# A helical minibinder on a Streptomyces transcriptional regulator

The surface that the binder covers is built from short helices and their connecting loops, where small hydrophobic side chains lie among charged residues and exposed backbone. It belongs to a helix-turn-helix transcriptional regulator from Streptomyces, and the sequence shown may be a single domain of that protein.

Target sequence: MRLHGPAFKALRKAQGLSLRGLQDATGIDRRYLSQLERAEVDAIEAERADALAGALGVPTEAIAEGDPTVTAEAIEAPPIEMGDDELKRYTPEQIAERKWLPWTARKIRELAYARKIYAHRDGGRITLTREDIRRTSTLGAIEPFQGPAA

Starting minibinder, 93 residues: MKKKIKKILRRFFNYYNAYFYLIIYKAKKKGMPKKEVMKLASKLFKRFMKKLYKVLLKLAKGNPKAEKEIKKIFFKFMEFIYNYFFNKIKELI

Folding the sequences together gives this model.
């Protein structure tokens, strides 16, 4: 399998583990671990990957390199013609169809009526501007994650 | 610009994926209620998307046309990340 070296390093550091500490926990040579983190290793045996993930307290999927087709699907979007999109109003149906917000048209309308998202009312219709969509997508931003004390 | 954006998004996906599993598995090991696990997942999502947005907007260098394109790409990617990982969280908790 292929391990995502930088993500593996990030998790090791986030948990305060040294390369020697990880070597001691897994029996895997720390020089090899260093090569993994620098993405100098093309493939790792599944058993070694499982041992590393186990030492990090995560499943192997956490440190595996993502399928390029999965990220390509996320990146590949049909072009959207956005004329004067600062003034343009989008219907909940248009937003849901284009997947600009993570809800159905019904849910978008419900949340707008409940005033839980940014929206406009045009003669009894719910519409959103581009700014409304942007602000809605960032609603509830809070301070950085704080875990319980160890 | 599109090639650079794809590279950034791919790196962000892998980082987000790693932290997603770390947070969820630590929370489960502590017996955290499902509602609290969802709060942690939401905090992680918002933090990462905020960072990604800032990183991507810098690529526009203040160009309005480039900003417009980058915002379209960001919204598409954000929707993908939300659907992918919040569907996955249902399986894990």
């Amino acid at each position: 399998m292929r391990l995502h070296g930088p993500a593996f390093k990030a998790l090791r550091k986030a948990q305060g583990l040294s390369l020697r500490g990880l070597q001691d926990a897994t029996g895997i040579d720390r020089r090899y671990l260093s090569q993994l983190e620098r993405a100098e290793v093309d493939a790792i045996e599944a058993e070694r990957a499982d041992a590393l993930a186990g030492a990090l307290g995560v499943p192997t999927e956490a440190i595996a390199e993502g399928d390029p087709t999965v990220t390509a699907e996320a990146i590949e979007a049909p072009p959207i013609e956005m004329g004067d999109d600062e003034l343009k109003r989008y219907t909940p149906e248009q937003i849901a169809e284009r997947k600009w917000l993570p809800w159905t048209a019904r849910k978008i309308r419900e949340l707008a009526y409940a005033r839980k998202i940014y929206a406009h009312r045009d003669g009894g219709r719910i519409t959103l501007t581009r700014e409304d969509i942007r602000r809605t997508s960032t609603l509830g931003a809070i301070e950085p994650f704080q875990g319980p004390a160890a | 610009m599109k090639k650079k954006i794809k590279k950034i998004l791919r790196r962000f996906f892998n980082y987000y994926n790693a932290y997603f599993y770390l947070i969820i598995y630590k929370a489960k090991k502590k017996g955290m209620p499902k509602k609290e696990v969802m709060k942690l997942a939401s905090k992680l999502f918002k933090r990462f998307m905020k960072k990604l947005y800032k990183v991507l907007l810098k690529l526009a260098k203040g160009n309005p046309k480039a900003e417009k394109e980058i915002k379209k790409i960001f919204f598409k990617f954000m929707e993908f990340i939300y659907n992918y990982f919040f569907n996955k969280i249902k399986e894990l908790i």

All structures and binding outcomes here come from computation, and none from experiment. Each variant is made from the best design so far, called the reference, and compared with it. Substituted residues always belong to the binder.

## 1. Leu22 to Ile, Lys46 to Gln and Lys72 to Leu

Leu22, in the binder's first helix, rests against target Leu11, Gln15 and Val58. Lys46, in the second, hydrogen-bonds to the backbone of target Gly140 and touches Ala141. Lys72, in the third, grazes target Met82 and Arg130.

Together the substitutions are predicted to destabilize the complex severely, and they are discarded. No reliable binding arrangement emerges. Isoleucine branches close to the backbone and may fit the leucine site poorly, but any of the three changes could be responsible.

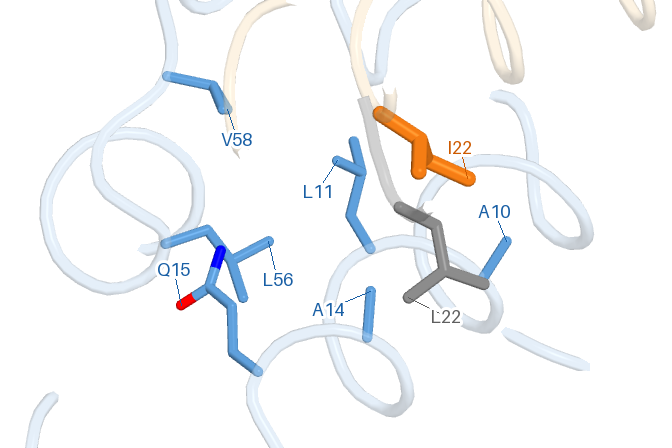
Leu22 to Ile, with the old side chain in gray, the new one in orange and target residues including Leu11, Gln15 and Val58 in blue. These views use one predicted model apiece and draw its polar contacts as dashes; a bond that most other predictions lack is treated as absent in the text.

## 2. Tyr21 to Trp

Tyr21, in the first helix, lies across target Pro59, Glu61 and Ala62. The variant scores below the reference, so tyrosine stays. The binder can no longer be placed with confidence, perhaps because the larger indole ring does not fit this patch.

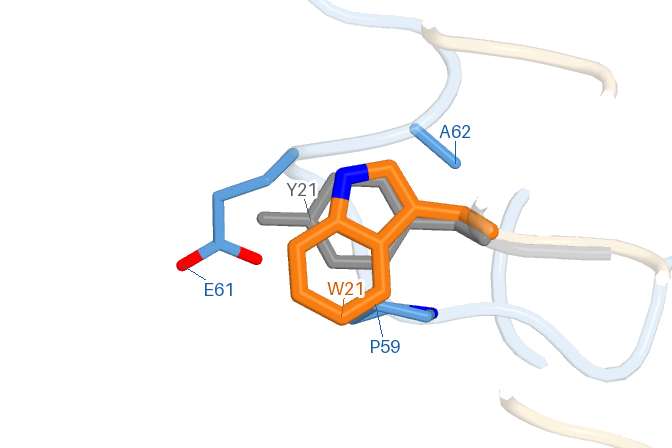
Tyr21 to Trp beside target Pro59, Glu61 and Ala62, with the variant superimposed on the reference pose.

## 3. Phe13 to Leu

Phe13, also in the first helix, contacts target Val70 and Thr71. Leucine is predicted to be neutral and is not adopted. The binder shifts, and Leu13 keeps target Thr71 while losing Val70, which suggests that a smaller hydrophobic side chain suffices here.

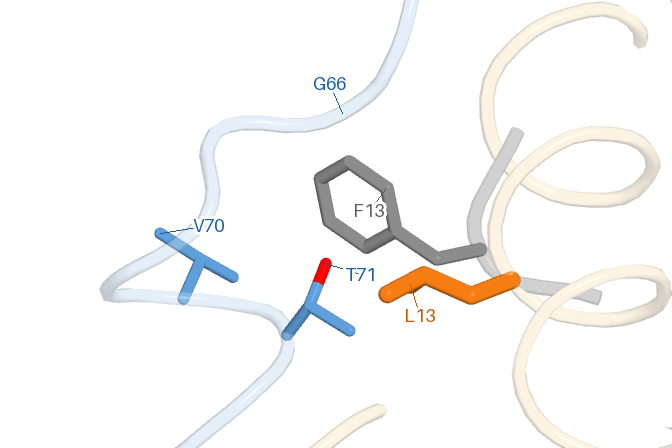
Phe13 to Leu with target Gly66, Val70 and Thr71.

## 4. Lys72 to Ile, Glu79 to Gln and Tyr82 to Asn

All three positions lie in the third helix. Lys72 brushes target Met82 and Arg130, Glu79 lightly touches target Lys99, Trp100 and Leu101, and Tyr82 leans on target Pro102. The variant scores level with the reference, which is retained.

In a shifted pose, Gln79 lies against target Lys99 and Trp100 and hydrogen-bonds to their backbone. Asn82 still meets target Pro102, Ile72 skims target Pro79, and binder Lys76 gains a bond to the backbone of target Pro78. The new bonds may only repay the cost of removing water from these polar groups.

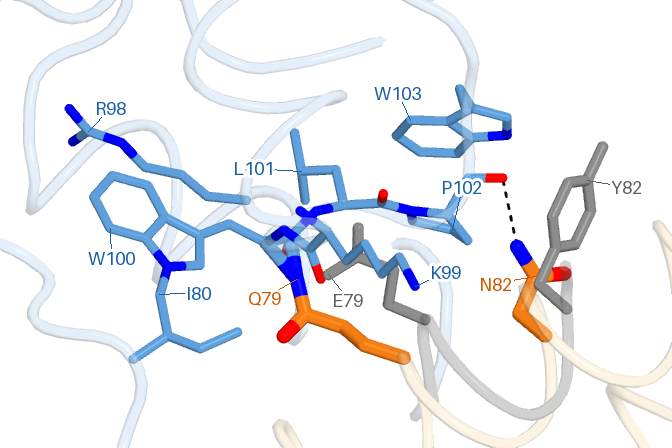
Glu79 to Gln and Tyr82 to Asn near target Lys99, Trp100, Leu101 and Pro102.

## 5. Phe75 to Thr

From the third helix, Phe75 presses on target Arg130, Ile133 and Arg134. Threonine is expected to hurt, and phenylalanine is kept. The binder's position becomes uncertain. A small polar residue probably cannot replace a broad ring against isoleucine and the hydrocarbon stems of the arginines.

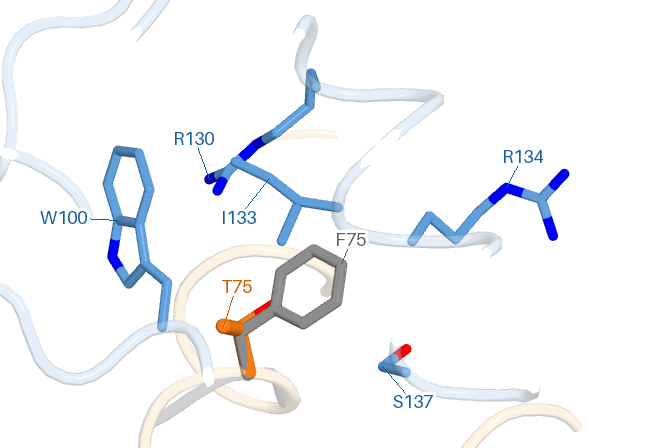
Phe75 to Thr, overlaid on the reference pose, among target Trp100, Arg130, Ile133 and Arg134.

## 6. Tyr21 to Met

Methionine replaces the ring that covers target Pro59, Glu61 and Ala62. It is predicted to be strongly deleterious and is dropped, with no dependable pose to inspect. Since both a larger ring and a flexible chain fall short, the site seems to favor a ring of tyrosine's size, possibly along with its hydroxyl.

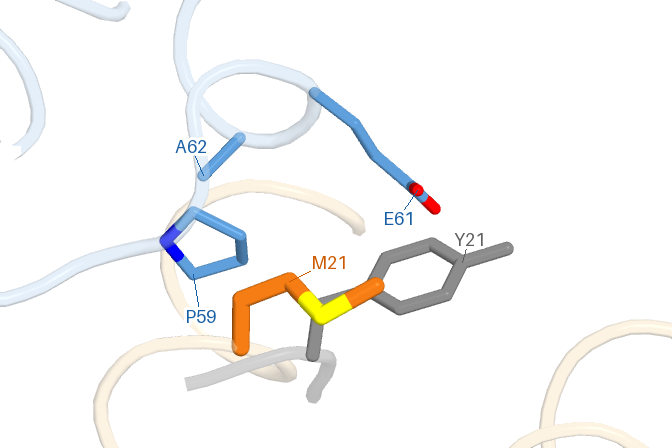
Tyr21 to Met with target Pro59, Glu61 and Ala62.

## 7. Phe80 to Leu

Phe80, in the third helix, sits on target Val70 and Ala74. This substitution is predicted to stabilize the complex, and the variant becomes the reference.

Leu80 keeps both partners and adds target Glu73. As the binder resettles, its Lys2 reaches target Ile75 and its Leu9 reaches target Thr71. Binder Phe13 trades target Val70 and Thr71 for Gly66, and binder Asn14 loses a hydrogen bond to target His4. The smaller side chain may let the helices seat more comfortably.

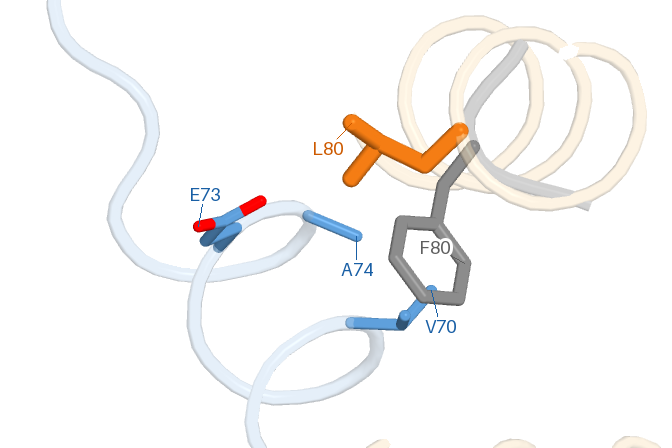
Phe80 to Leu against target Val70, Glu73 and Ala74, with the earlier binder superimposed on the new pose.

## 8. Leu80 to Tyr, Tyr82 to Asp and Phe86 to Val

Along the third helix, Leu80 contacts target Val70, Glu73 and Ala74, Tyr82 now touches target Ser137, and Phe86 has no lasting partner. The combination scores far below the reference and is set aside.

Tyr80 loses target Glu73, and neither Asp82 nor Val86 engages the target. The pose moves, undoing the recent gains at binder Lys2 and Leu9, although binder Lys6 forms a salt bridge with target Glu76. Renewed bulk at position 80 is a plausible cause, but its effect is not isolated.

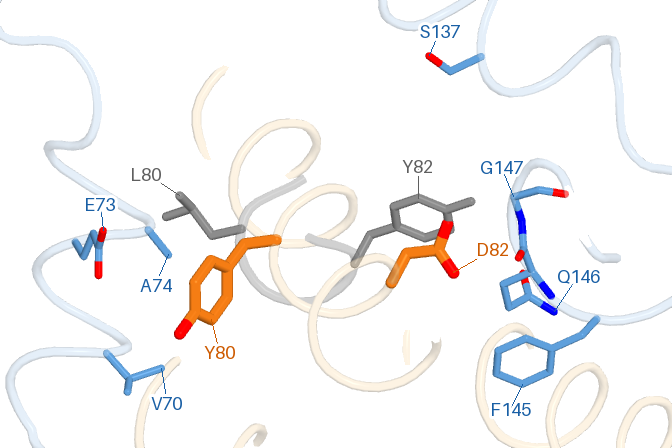
Leu80 to Tyr and Tyr82 to Asp with target residues including Val70, Glu73, Ala74 and Ser137.

## 9. Lys76 to Asn

Lys76, in the third helix, lies against target Ala74 and Ala77, close to the like charge of target Arg134. Asparagine is predicted to be beneficial and is carried forward.

With the pose adjusted, Asn76 hydrogen-bonds to the backbone of target Ala74, Ala77 and Pro78. Binder Lys72 also bonds to the backbone of target Ile75 and meets Pro79. A short neutral amide likely relieves repulsion while satisfying exposed backbone groups.

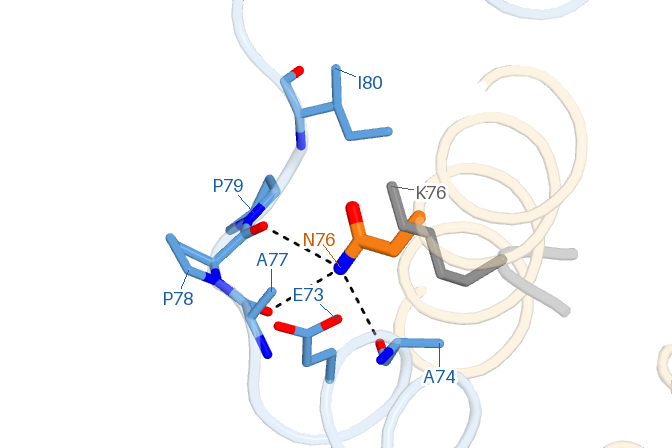
Lys76 to Asn beside target Ala74, Ala77 and Pro78.

## 10. Asn83 to Pro

Asn83, further along the third helix, makes no persistent contact with the target. Proline is predicted to destabilize the complex, so the reference stands.

Pro83 also lacks a partner, but the binder moves. Its Lys72 and Asn76 lose their bonds to target Ile75 and Ala77, respectively, and its Tyr19 leaves target Leu11. Proline cannot donate a backbone hydrogen bond and probably distorts the helix.

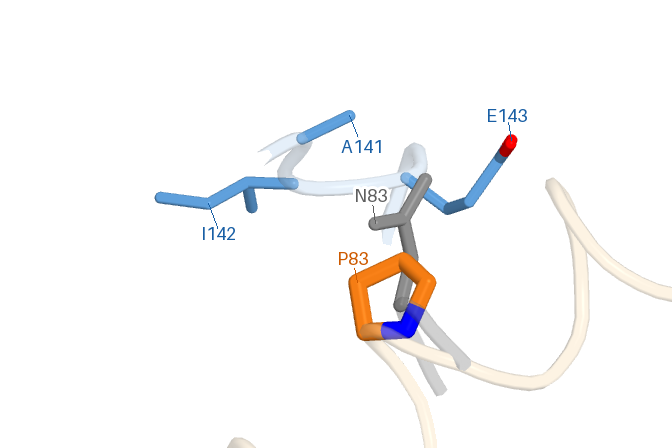
Asn83 to Pro with target Ala141, Ile142 and Glu143, the earlier binder being overlaid on the new pose.

## 11. Tyr15 to Met, Lys72 to Arg and Met78 to Ser

Tyr15, in the first helix, covers target Pro6, Ala7 and Ala10. Lys72 bonds to the backbone of target Ile75 and touches Pro79, while Met78, also in the third helix, has no stable target contact. Jointly the substitutions are expected to help, and all three enter the reference.

Met15 keeps target Pro6 and Ala7, Arg72 bonds to the backbone of both target Ile75 and Ala77, and Ser78 grazes target Arg98 and Trp100. The pose shifts, bringing binder Lys26, Phe45 and Phe75 to target Gln15, Arg98 and Trp100, respectively, while binder Asn76 releases target Pro78. Arginine's multiple hydrogen-bond donors may suit this stretch of backbone, but no single substitution can be credited.

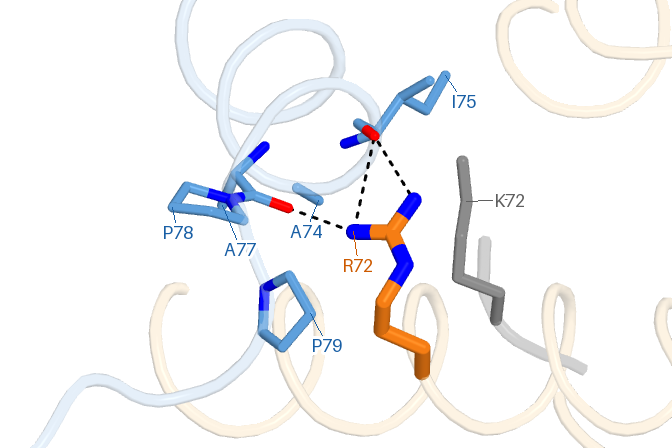
Lys72 to Arg near target Ile75, Ala77 and Pro79.

## 12. Lys6 to Ala

Lys6, early in the first helix, rests on target Ile75. The change is predicted to be neutral, and lysine remains. Ala6 makes only glancing contact with target Thr71 and Ile75, and binder Glu79 loses its packing against target Arg130. Other binder residues around target Ile75 may make the long side chain dispensable.

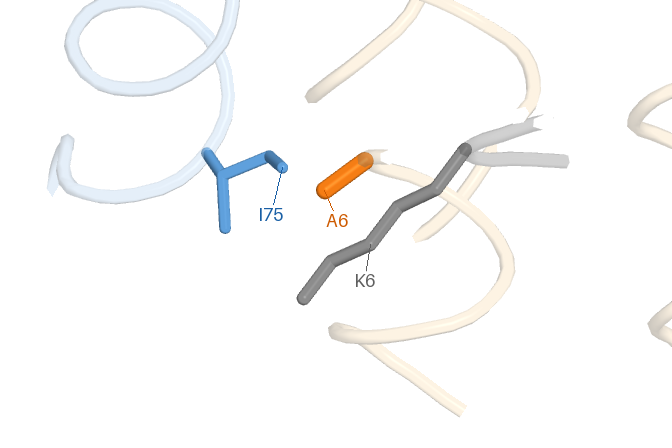
Lys6 to Ala next to target Ile75.

## 13. Arg11 to Asp

Arg11, in the first helix, leans on target Pro6. With aspartate, the variant scores below the reference and is not kept.

Asp11 hydrogen-bonds to target His4, and some packing is gained elsewhere. However, binder Tyr21 and Lys26 lose hydrogen bonds to target Glu61 and Gln15, and binder Glu79 loses packing on target Arg130. These distant losses may outweigh the local gain.

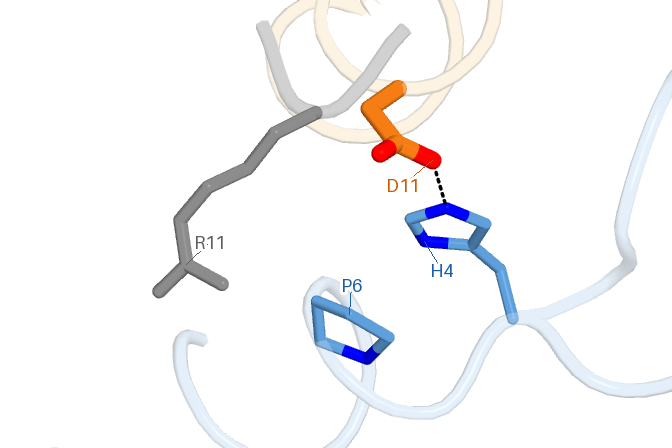
Arg11 to Asp with target His4 and Pro6.

## 14. Asn14 to Ser

Asn14, in the first helix, touches target His4 and bonds to the backbone of target Gly66. Serine is predicted to be deleterious, so asparagine stays.

Ser14 preserves both interactions, and the local contacts therefore do not explain the result. Farther away, binder Phe45, Phe75 and Glu79 lose packing against target Arg98, Trp100 and Arg130, respectively.

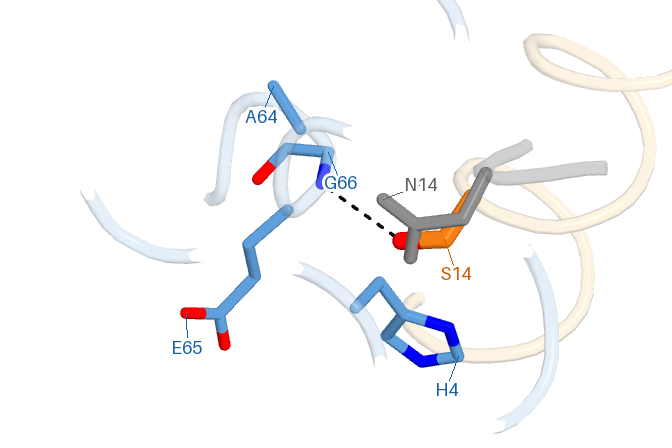
Asn14 to Ser among target His4, Ala64, Glu65 and Gly66.

## 15. Leu80 to Ile

Leu80 is seated on target Val70, Glu73 and Ala74. Its isomer is expected neither to help nor to hurt, leaving the reference unchanged. Ile80 keeps target Glu73 and Ala74 but loses Val70, and binder Glu79 again loses packing on target Arg130. Moderate aliphatic size appears to matter more here than the branching pattern.

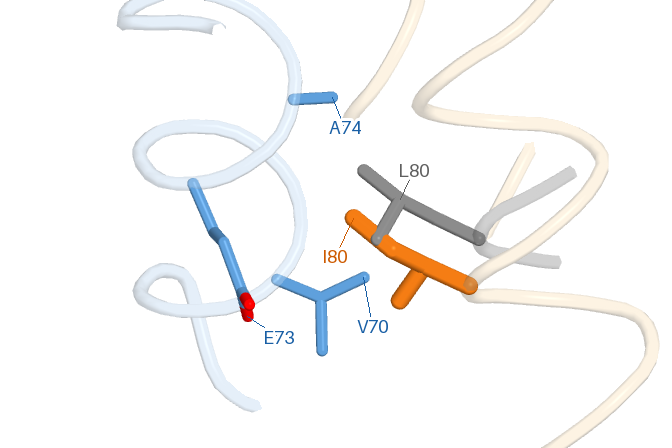
Leu80 to Ile against target Val70, Glu73 and Ala74.

## The resulting design and what the target favors

Variant 11 is the best design overall and scores far above the start. It carries Tyr15 to Met, Lys72 to Arg, Lys76 to Asn, Met78 to Ser and Phe80 to Leu, and its interface is predicted with confidence.

Final sequence: MKKKIKKILRRFFNMYNAYFYLIIYKAKKKGMPKKEVMKLASKLFKRFMKKLYKVLLKLAKGNPKAEKEIKRIFFNFSELIYNYFFNKIKELI

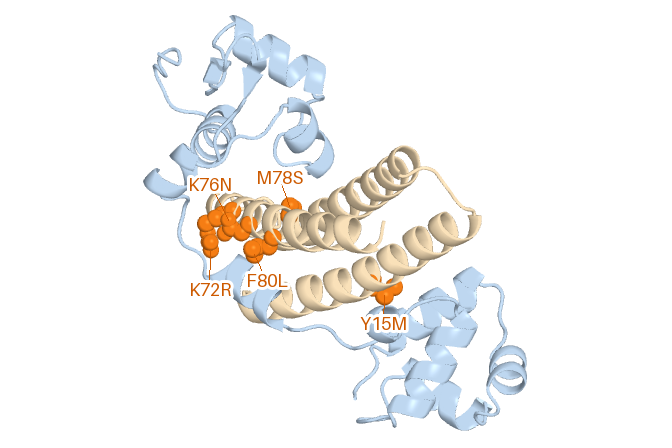
The whole final complex, with the target in pale blue, the binder in pale orange and side chains that differ from the start as orange spheres.

The predictions favor an interface carried mainly by the binder's first and third helices. On the first, they prefer tyrosine at position 21, over target Pro59, Glu61 and Ala62, along with asparagine over serine at 14 and arginine over aspartate at 11. Binder Leu22 covers target Leu11 and Val58, though it is never varied alone. Positions 6 and 13 tolerate smaller side chains.

On the third helix, they favor phenylalanine at 75, against target Trp100, Arg130 and Ile133, and a medium aliphatic residue at 80, over target Ala74. A neutral amide at 76 suits the nearby target backbone, as arginine at 72 may. The predictions argue against a positive charge at 76, a bulky ring at 80, a small polar residue at 75, tryptophan or methionine at 21, and proline within this helix, even at a position that does not touch the target.